The antibody covered a patch of strands and an adjoining loop on dihydrofolate reductase from Alphaproteobacteria. This surface offered hydrophobic side chains, acidic groups and a strand edge open to backbone hydrogen bonds.

Target sequence: MLNPWPSDAKFQMGDYAAKKGRASWRGKIVGWYRTDLTNLGYAIESYFEPGSVQIYPETAIEMWMPPRSD

Starting antibody Fv: VH: EVQLVQSGAEVKKPGASVKVSCKASGYTFFISTVHWVRQAPGQGLEWIGYILPVFGYTTYRRKFQGRVTMTADTSTSTVYMELSSLRSEDTAVYYCARWEATIDDGDKAVYWGQGTLVTVSS VL: DVQVTQSPSSLSASVGDRVTITCRSSQSLLYDDGKRYLSWYLHKPGKAPQLLIYEASKRASGVPDRFSGSGSGTDFTLTISSLQPEDFATYYCQQPGPGTITFGQGTKVEIK

Here is the predicted structure of the unmutated complex.
Amino acid sequence: MLNPWPSDAKFQMGDYAAKKGRASWRGKIVGWYRTDLTNLGYAIESYFEPGSVQIYPETAIEMWMPPRSD
Amino acid sequence: EVQLVQSGAEVKKPGASVKVSCKASGYTFFISTVHWVRQAPGQGLEWIGYILPVFGYTTYRRKFQGRVTMTADTSTSTVYMELSSLRSEDTAVYYCARWEATIDDGDKAVYWGQGTLVTVSS
Amino acid sequence: DVQVTQSPSSLSASVGDRVTITCRSSQSLLYDDGKRYLSWYLHKPGKAPQLLIYEASKRASGVPDRFSGSGSGTDFTLTISSLQPEDFATYYCQQPGPGTITFGQGTKVEIK
Repeated sequence: MLNPWPSDAKFQMGDYAAKKGRASWRGKIVGWYRTDLTNLGYAIESYFEPGSVQIYPETAIEMWMPPRSD
Repeated sequence: EVQLVQSGAEVKKPGASVKVSCKASGYTFFISTVHWVRQAPGQGLEWIGYILPVFGYTTYRRKFQGRVTMTADTSTSTVYMELSSLRSEDTAVYYCARWEATIDDGDKAVYWGQGTLVTVSS
Repeated sequence: DVQVTQSPSSLSASVGDRVTITCRSSQSLLYDDGKRYLSWYLHKPGKAPQLLIYEASKRASGVPDRFSGSGSGTDFTLTISSLQPEDFATYYCQQPGPGTITFGQGTKVEIK
């Protein structure tokens, strides 16, 4: 089984999120990470370019809603 | 310098399966996606799918759904693509391609394996 | 889903020629972030494909500046300003839009 999702996470697998500020990165949360410098961060797969991923600490992202498909 | 080294050529009969490996060298296999693309003789490039190895997240082109399985062994920095129920039209050179994960709008970088010829013949 | 179609299927050219290849998408690739998500690849027989252009006009690292890309929402162009001997290859446009990634059928650039 995969490592369990952190109990302290504000976001879950499959949530849509965007980088705060004017940076345009946004998409679906597909993973999480921790490092010595980052308590909790997420991998976000681009909504516009599937398979393109950026990582951000939890404090740098916010909820985002994709446009309706219709 | 990142290098992707694929397993050697395969000859298979119709109905069999093939499993192609793609090993990253000179770099730890962390948060990146690995795509698989093939080219049949006389044809263009065809995307098959990708895997995000650290999390086991996969996306397959609908055409291949049910016949393709992508897996990863992060301890060896190796990704595998298995294609089952092989047919003659699956004869192709299969490439792996690594899309680097970036931070804060980093430039796109793509590294390619050398290709693996899979021949399906009776 | 989104389809991309290239023109021409092949062309013959001489070293030094200006070469233009077009790619048309069935839907706009200009998204709400202001970016145009179209990539161009070069592929030679016996070698791996090579990314040339991403986001319609950005050159990938190490790609010579004779390669340039431009485009609107549905019509995109790859230009080689002065063709070199190493540029004889097949070129593919690629859209990475929602649902599935697709390549154009390719444009073979041959020596005249």

All the structures and effects we will discuss came from computation, not experiment. H: and L: mark the antibody's heavy and light chains, each numbered sequentially, and residues without a prefix belong to the target.

At the outset, the third heavy-chain loop paired its backbone with Val53 and Ile55. The second covered Val30 and hydrogen-bonded to Glu45, while the light chain gathered around Phe48 and Glu49.

## Candidate 1

With H:W99Q, the predicted interaction with the target was strengthened. The tryptophan, at the base of the third heavy loop, had rested against Glu49, Gly51 and Ser52. Glutamine instead hydrogen-bonded to Ser52, suggesting that a slimmer, polar side chain suited this loop. H:Thr102 lost its bond to Gln54, but the mutation was carried forward.

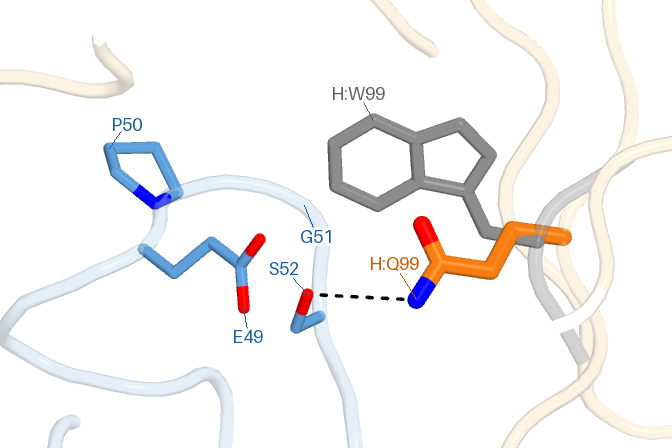
H:W99Q beside Glu49, Pro50, Gly51 and Ser52, with the old side chain gray, the new one orange and target residues blue. The close-ups each come from a single predicted structure, whose polar contacts are dashed; the text follows the consensus of the predictions, so the two can differ.

## Candidate 2

Between H:Q99R and the best design so far, the better predicted binder was the existing design. Arginine traded the Ser52 hydrogen bond for simple packing and formed a salt bridge with Glu49. H:Tyr50 also lost contacts with Glu45 and Gly51, so the new charge pair apparently did not repay the disturbance.

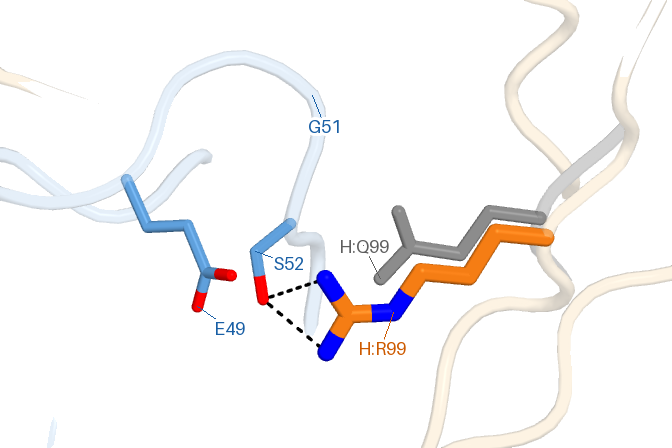
H:Q99R near Glu49, Gly51 and Ser52.

## Candidate 3

For H:V54I, the binding prediction was essentially no change. Valine, in the second heavy loop, had only grazed Leu2, and isoleucine found no lasting partner. Contacts shifted elsewhere, but the extra carbon seemed to have little to work with, and valine stayed.

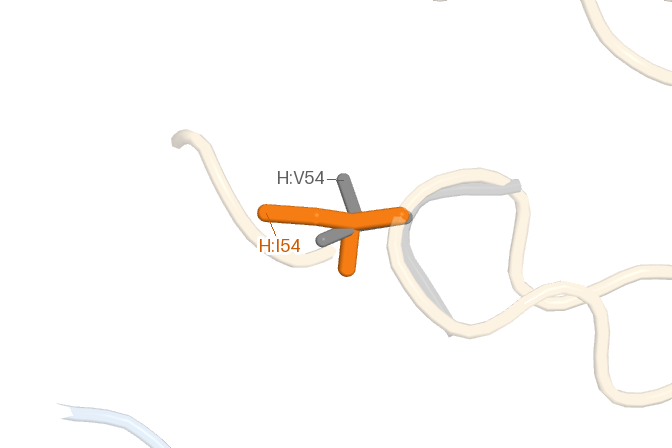
H:V54I, with no target residue near enough to draw.

## Candidate 4

According to the prediction, H:Q99L bound far worse than the best design so far. Leucine's side chain could not hydrogen-bond to Ser52 and made no steady contact. The backbone bond between H:Thr102 and Val53 also disappeared, hinting that this position helped seat the whole loop.

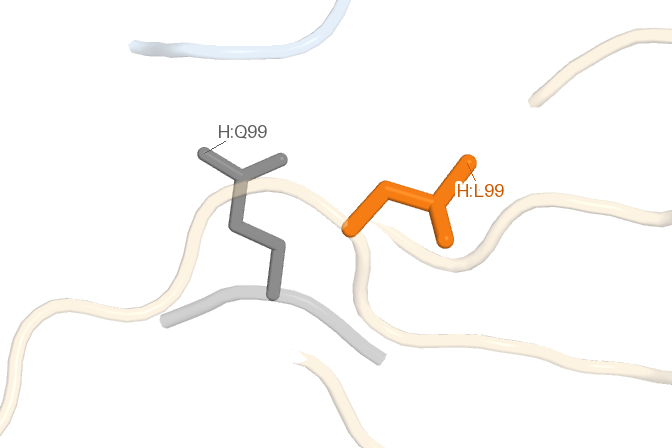
H:Q99L, with the old binder laid onto the new pose and no target residue near enough to draw.

## Candidate 5

In the presence of H:D105P, modelled binding appeared greatly diminished. This aspartate in the third heavy loop had hydrogen-bonded to Gln54. Proline removed the carboxylate and may have constrained the backbone, but the variant could not be placed reliably, so the cause remained uncertain.

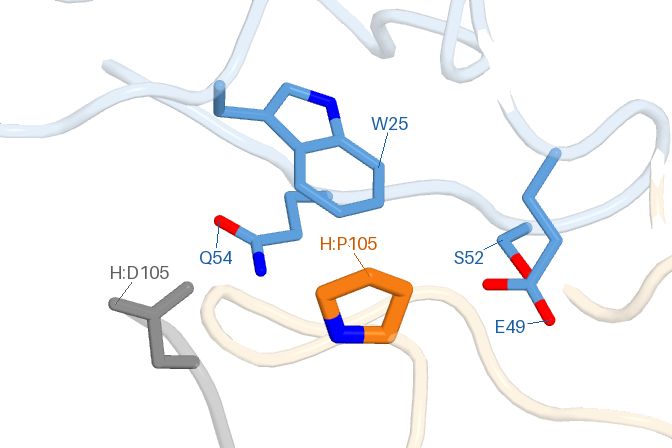
H:D105P laid onto the earlier design's pose, near Trp25, Glu49, Ser52 and Gln54.

## Candidate 6

In the L:D32S variant, the computed interaction was strengthened. Aspartate, in the first light loop, had brushed Phe48 and Pro67, and serine brushed only Phe48. Such faint contacts did not explain the gain. Serine joined H:Gln99 in the best design so far.

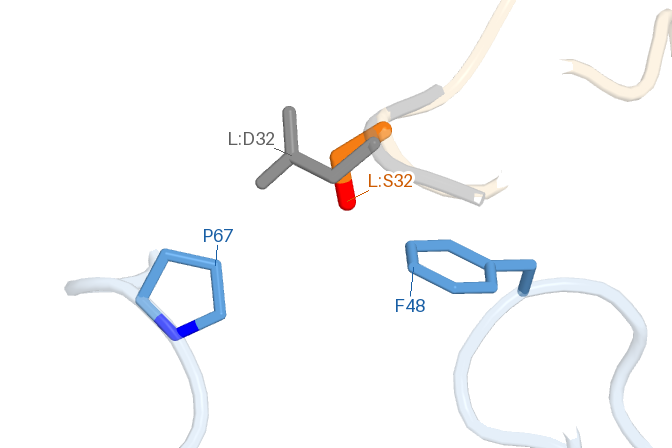
L:D32S beside Phe48 and Pro67.

## Candidate 7

When H:F29M, H:A101V and L:Y31D were set against the best design so far, the latter was much the better predicted binder. The original residues had packed against Ile55, Val53 and Phe48, respectively, and the variant had no dependable pose. Disturbing several hydrophobic contacts may have been too much, but no single mutation could be blamed.

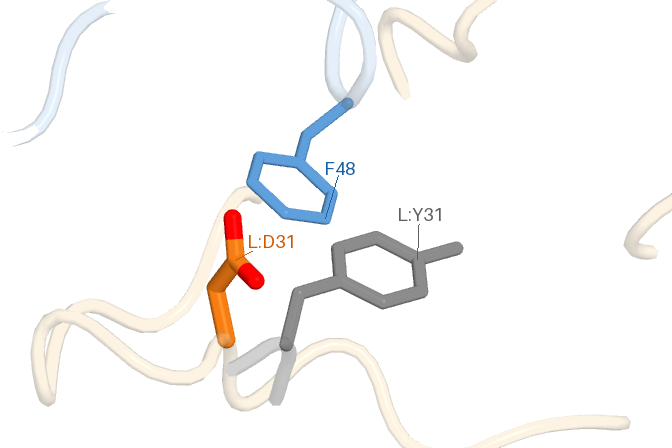
L:Y31D near Phe48, with the variant laid onto the earlier design's pose.

## Candidate 8

The computed binding call for H:I103T was about even. Isoleucine had leaned on Ile55, whereas threonine hydrogen-bonded to that residue's backbone. At this strand edge, one kind of contact apparently made up for the other. Isoleucine was retained.

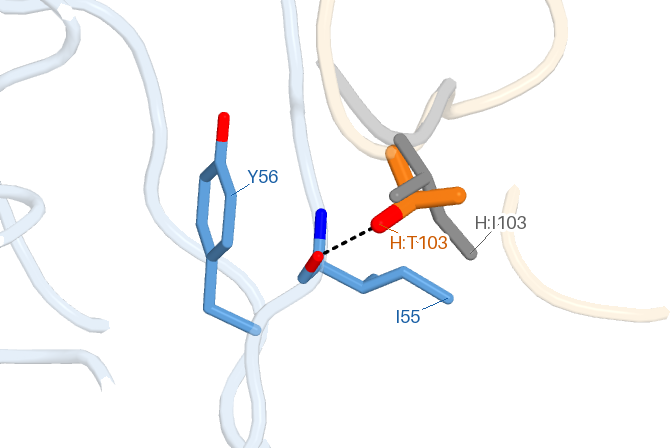
H:I103T beside Ile55 and Tyr56.

## Candidate 9

The variant with H:Y57F, L:S32I and L:Y37W was predicted to bind worse than the best design so far. The light-chain changes added packing, with isoleucine on Phe48 and Pro67 and tryptophan reaching Trp25. However, removing the hydroxyl of H:Tyr57 cost hydrogen bonds to Lys28 and Glu45, and the ring left Met13 and Val30. H:Gln99 also released Ser52. These losses may have outweighed the packing, though the mutations were not tested separately.

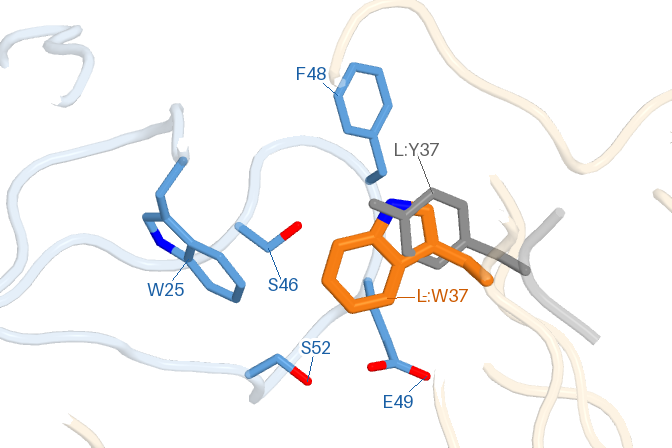
L:Y37W among Trp25, Ser46, Phe48, Glu49 and Ser52.

## Candidate 10

With H:L52F present, predicted binding appeared diminished. Phenylalanine kept leucine's contacts with Val30 and Val53 and also reached Glu45, which lost its hydrogen bond to H:Tyr57. Perhaps the ring crowded a polar contact of its own loop.

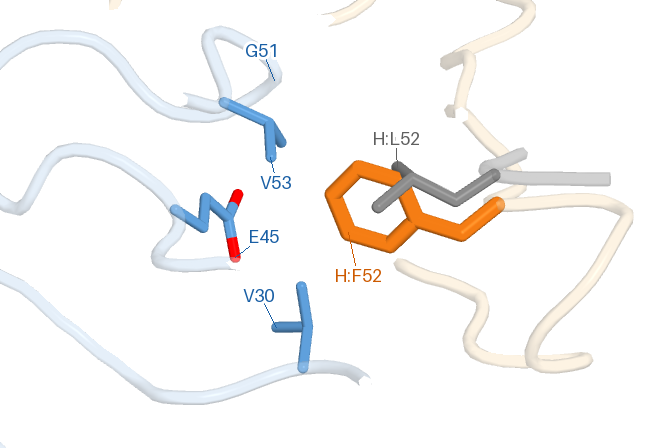
H:L52F near Val30, Glu45, Gly51 and Val53.

## Candidate 11

In the variant combining H:F30D, H:I103V and L:Y37N, the modelled interaction was sharply weakened. Aspartate lost phenylalanine's light touch on Tyr33, valine still met Ile55, and asparagine kept Glu49 but gave up Phe48. Hydrogen bonds to Gly51 and Ser52 vanished elsewhere. Removing aromatic rings plausibly hurt, although each mutation's share was unknown.

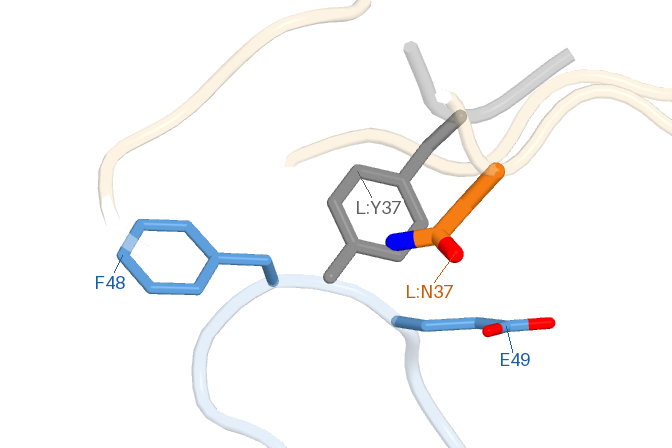
L:Y37N beside Phe48 and Glu49.

## Candidate 12

Of H:I31L and the best design so far, the better predicted binder was the latter, by a wide margin. Isoleucine, in the first heavy loop, had skimmed Tyr33, Val53 and Ile55, whereas leucine settled on Tyr33 alone. H:Tyr50 lost its Gly51 hydrogen bond and H:Phe55 left Ala43, so the change in branching may have shifted the neighbouring loop's fit.

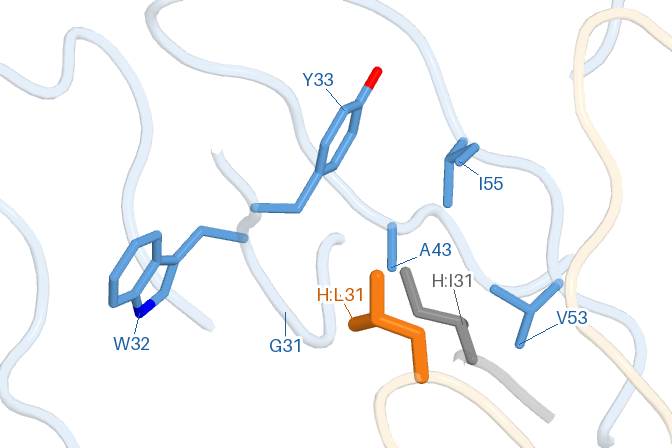
H:I31L among Gly31, Trp32, Tyr33, Ala43, Val53 and Ile55.

## Candidate 13

For H:D105R, the binding prediction was a large loss. Aspartate by now only grazed Gln54, as did arginine, so the contacts offered no explanation. Together with the proline result, this suggested that aspartate's charge or its influence on loop shape mattered.

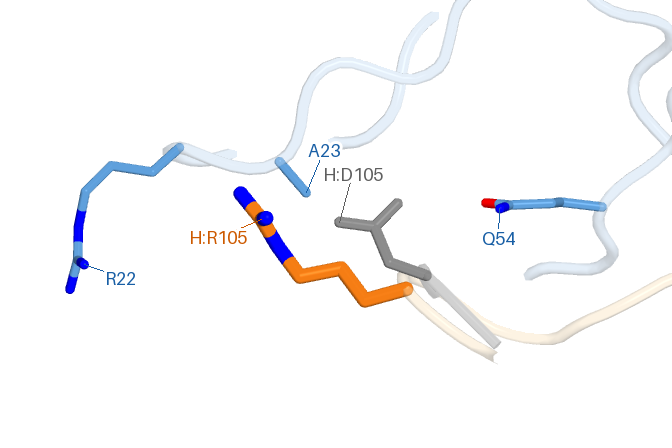
H:D105R near Arg22, Ala23 and Gln54.

## Candidate 14

The H:Q99I variant was expected to bind worse than the best design so far. Like leucine, isoleucine gave up the Ser52 hydrogen bond and established nothing in its place. Again, this site seemed to prefer a polar partner.

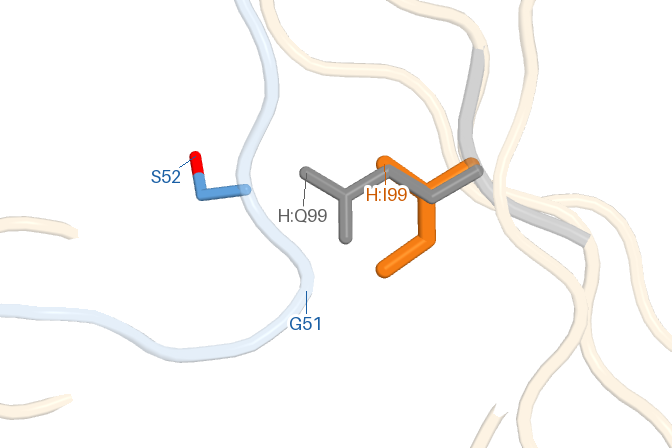
H:Q99I beside Gly51 and Ser52.

## Candidate 15

In the presence of H:Q99G, L:L29P and L:S32D, computed binding appeared severely diminished. Glycine removed the side chain that bonded to Ser52, proline replaced a leucine with no stable target contact, and aspartate reversed the earlier change near Phe48. No trustworthy pose emerged, and the effects could not be separated.

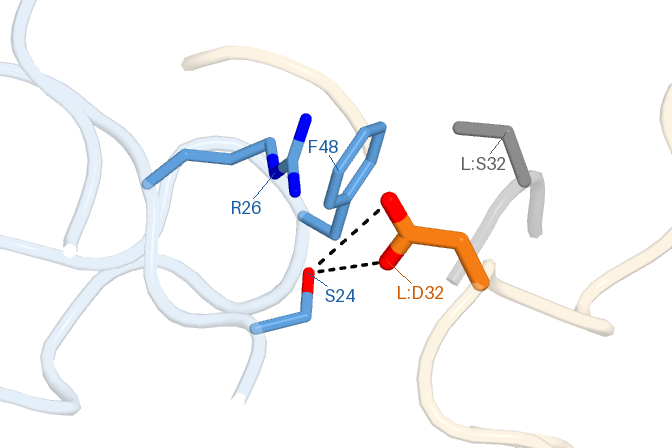
L:S32D near Ser24, Arg26 and Phe48, with the variant laid onto the earlier design's pose.

## Candidate 16

With H:L52I, L:Y31K and L:G97V, the predicted interaction was strengthened. Isoleucine kept Val30 but left Val53, and lysine took over tyrosine's packing on Phe48. In the third light loop, valine brushed Pro50 where glycine had lacked a steady contact, while L:Pro96 gained Phe48 and L:Ile101 gained Pro50. That closer fit may have offset the hydrogen bonds lost from H:Tyr50 to Gly51 and from H:Tyr57 to Glu45. All three mutations were kept, and none could be credited alone.

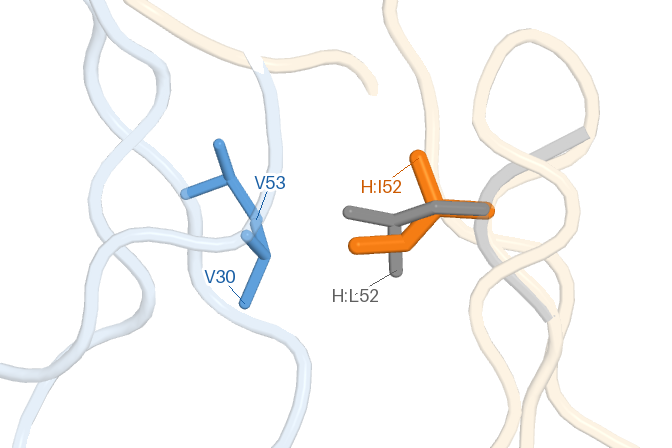
H:L52I beside Val30 and Val53.

## The resulting design

The best design overall carried H:W99Q, H:L52I, L:Y31K, L:D32S and L:G97V. It was predicted to bind far better than the start, with a confidently modelled interface.

Its sequence: VH: EVQLVQSGAEVKKPGASVKVSCKASGYTFFISTVHWVRQAPGQGLEWIGYIIPVFGYTTYRRKFQGRVTMTADTSTSTVYMELSSLRSEDTAVYYCARQEATIDDGDKAVYWGQGTLVTVSS VL: DVQVTQSPSSLSASVGDRVTITCRSSQSLLKSDGKRYLSWYLHKPGKAPQLLIYEASKRASGVPDRFSGSGSGTDFTLTISSLQPEDFATYYCQQPVPGTITFGQGTKVEIK

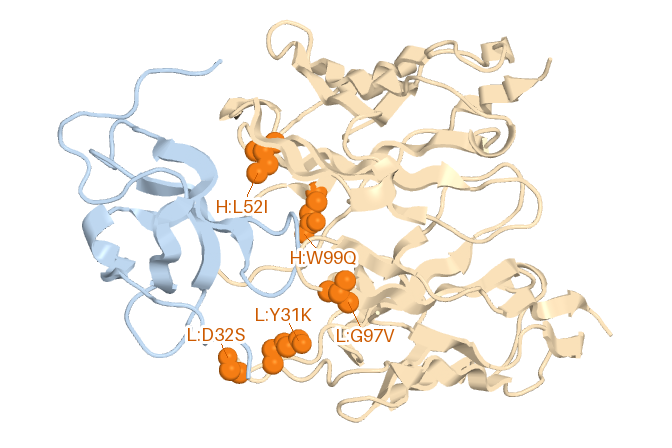
The final complex, with the target pale blue, the binder pale orange and side chains that differ from the start as orange spheres.

So what did this target want? Along the strand edge, the predictions favored backbone pairing through H:Thr102, aspartate at H:105 near Gln54, and either isoleucine or threonine at H:103. At H:99 they favored glutamine, a neutral hydrogen-bonding partner for Ser52.

Around that core, the favored design placed phenylalanines at H:29 and H:30 against Ile55 and Tyr33, and covered Val30 with an aliphatic residue at H:52 and the rings of H:Phe55 and H:Tyr57. H:Tyr50 bonded to Glu45, H:Lys108 paired with Glu49, and light-chain residues including L:Tyr37, L:Pro96 and L:Ile101 enclosed Phe48 through Pro50.

The predictions argued against hydrophobic residues or arginine at H:99, proline or arginine at H:105, phenylalanine at H:52 and leucine at H:31. On this surface, an added contact had to be weighed against whatever its neighbours gave up.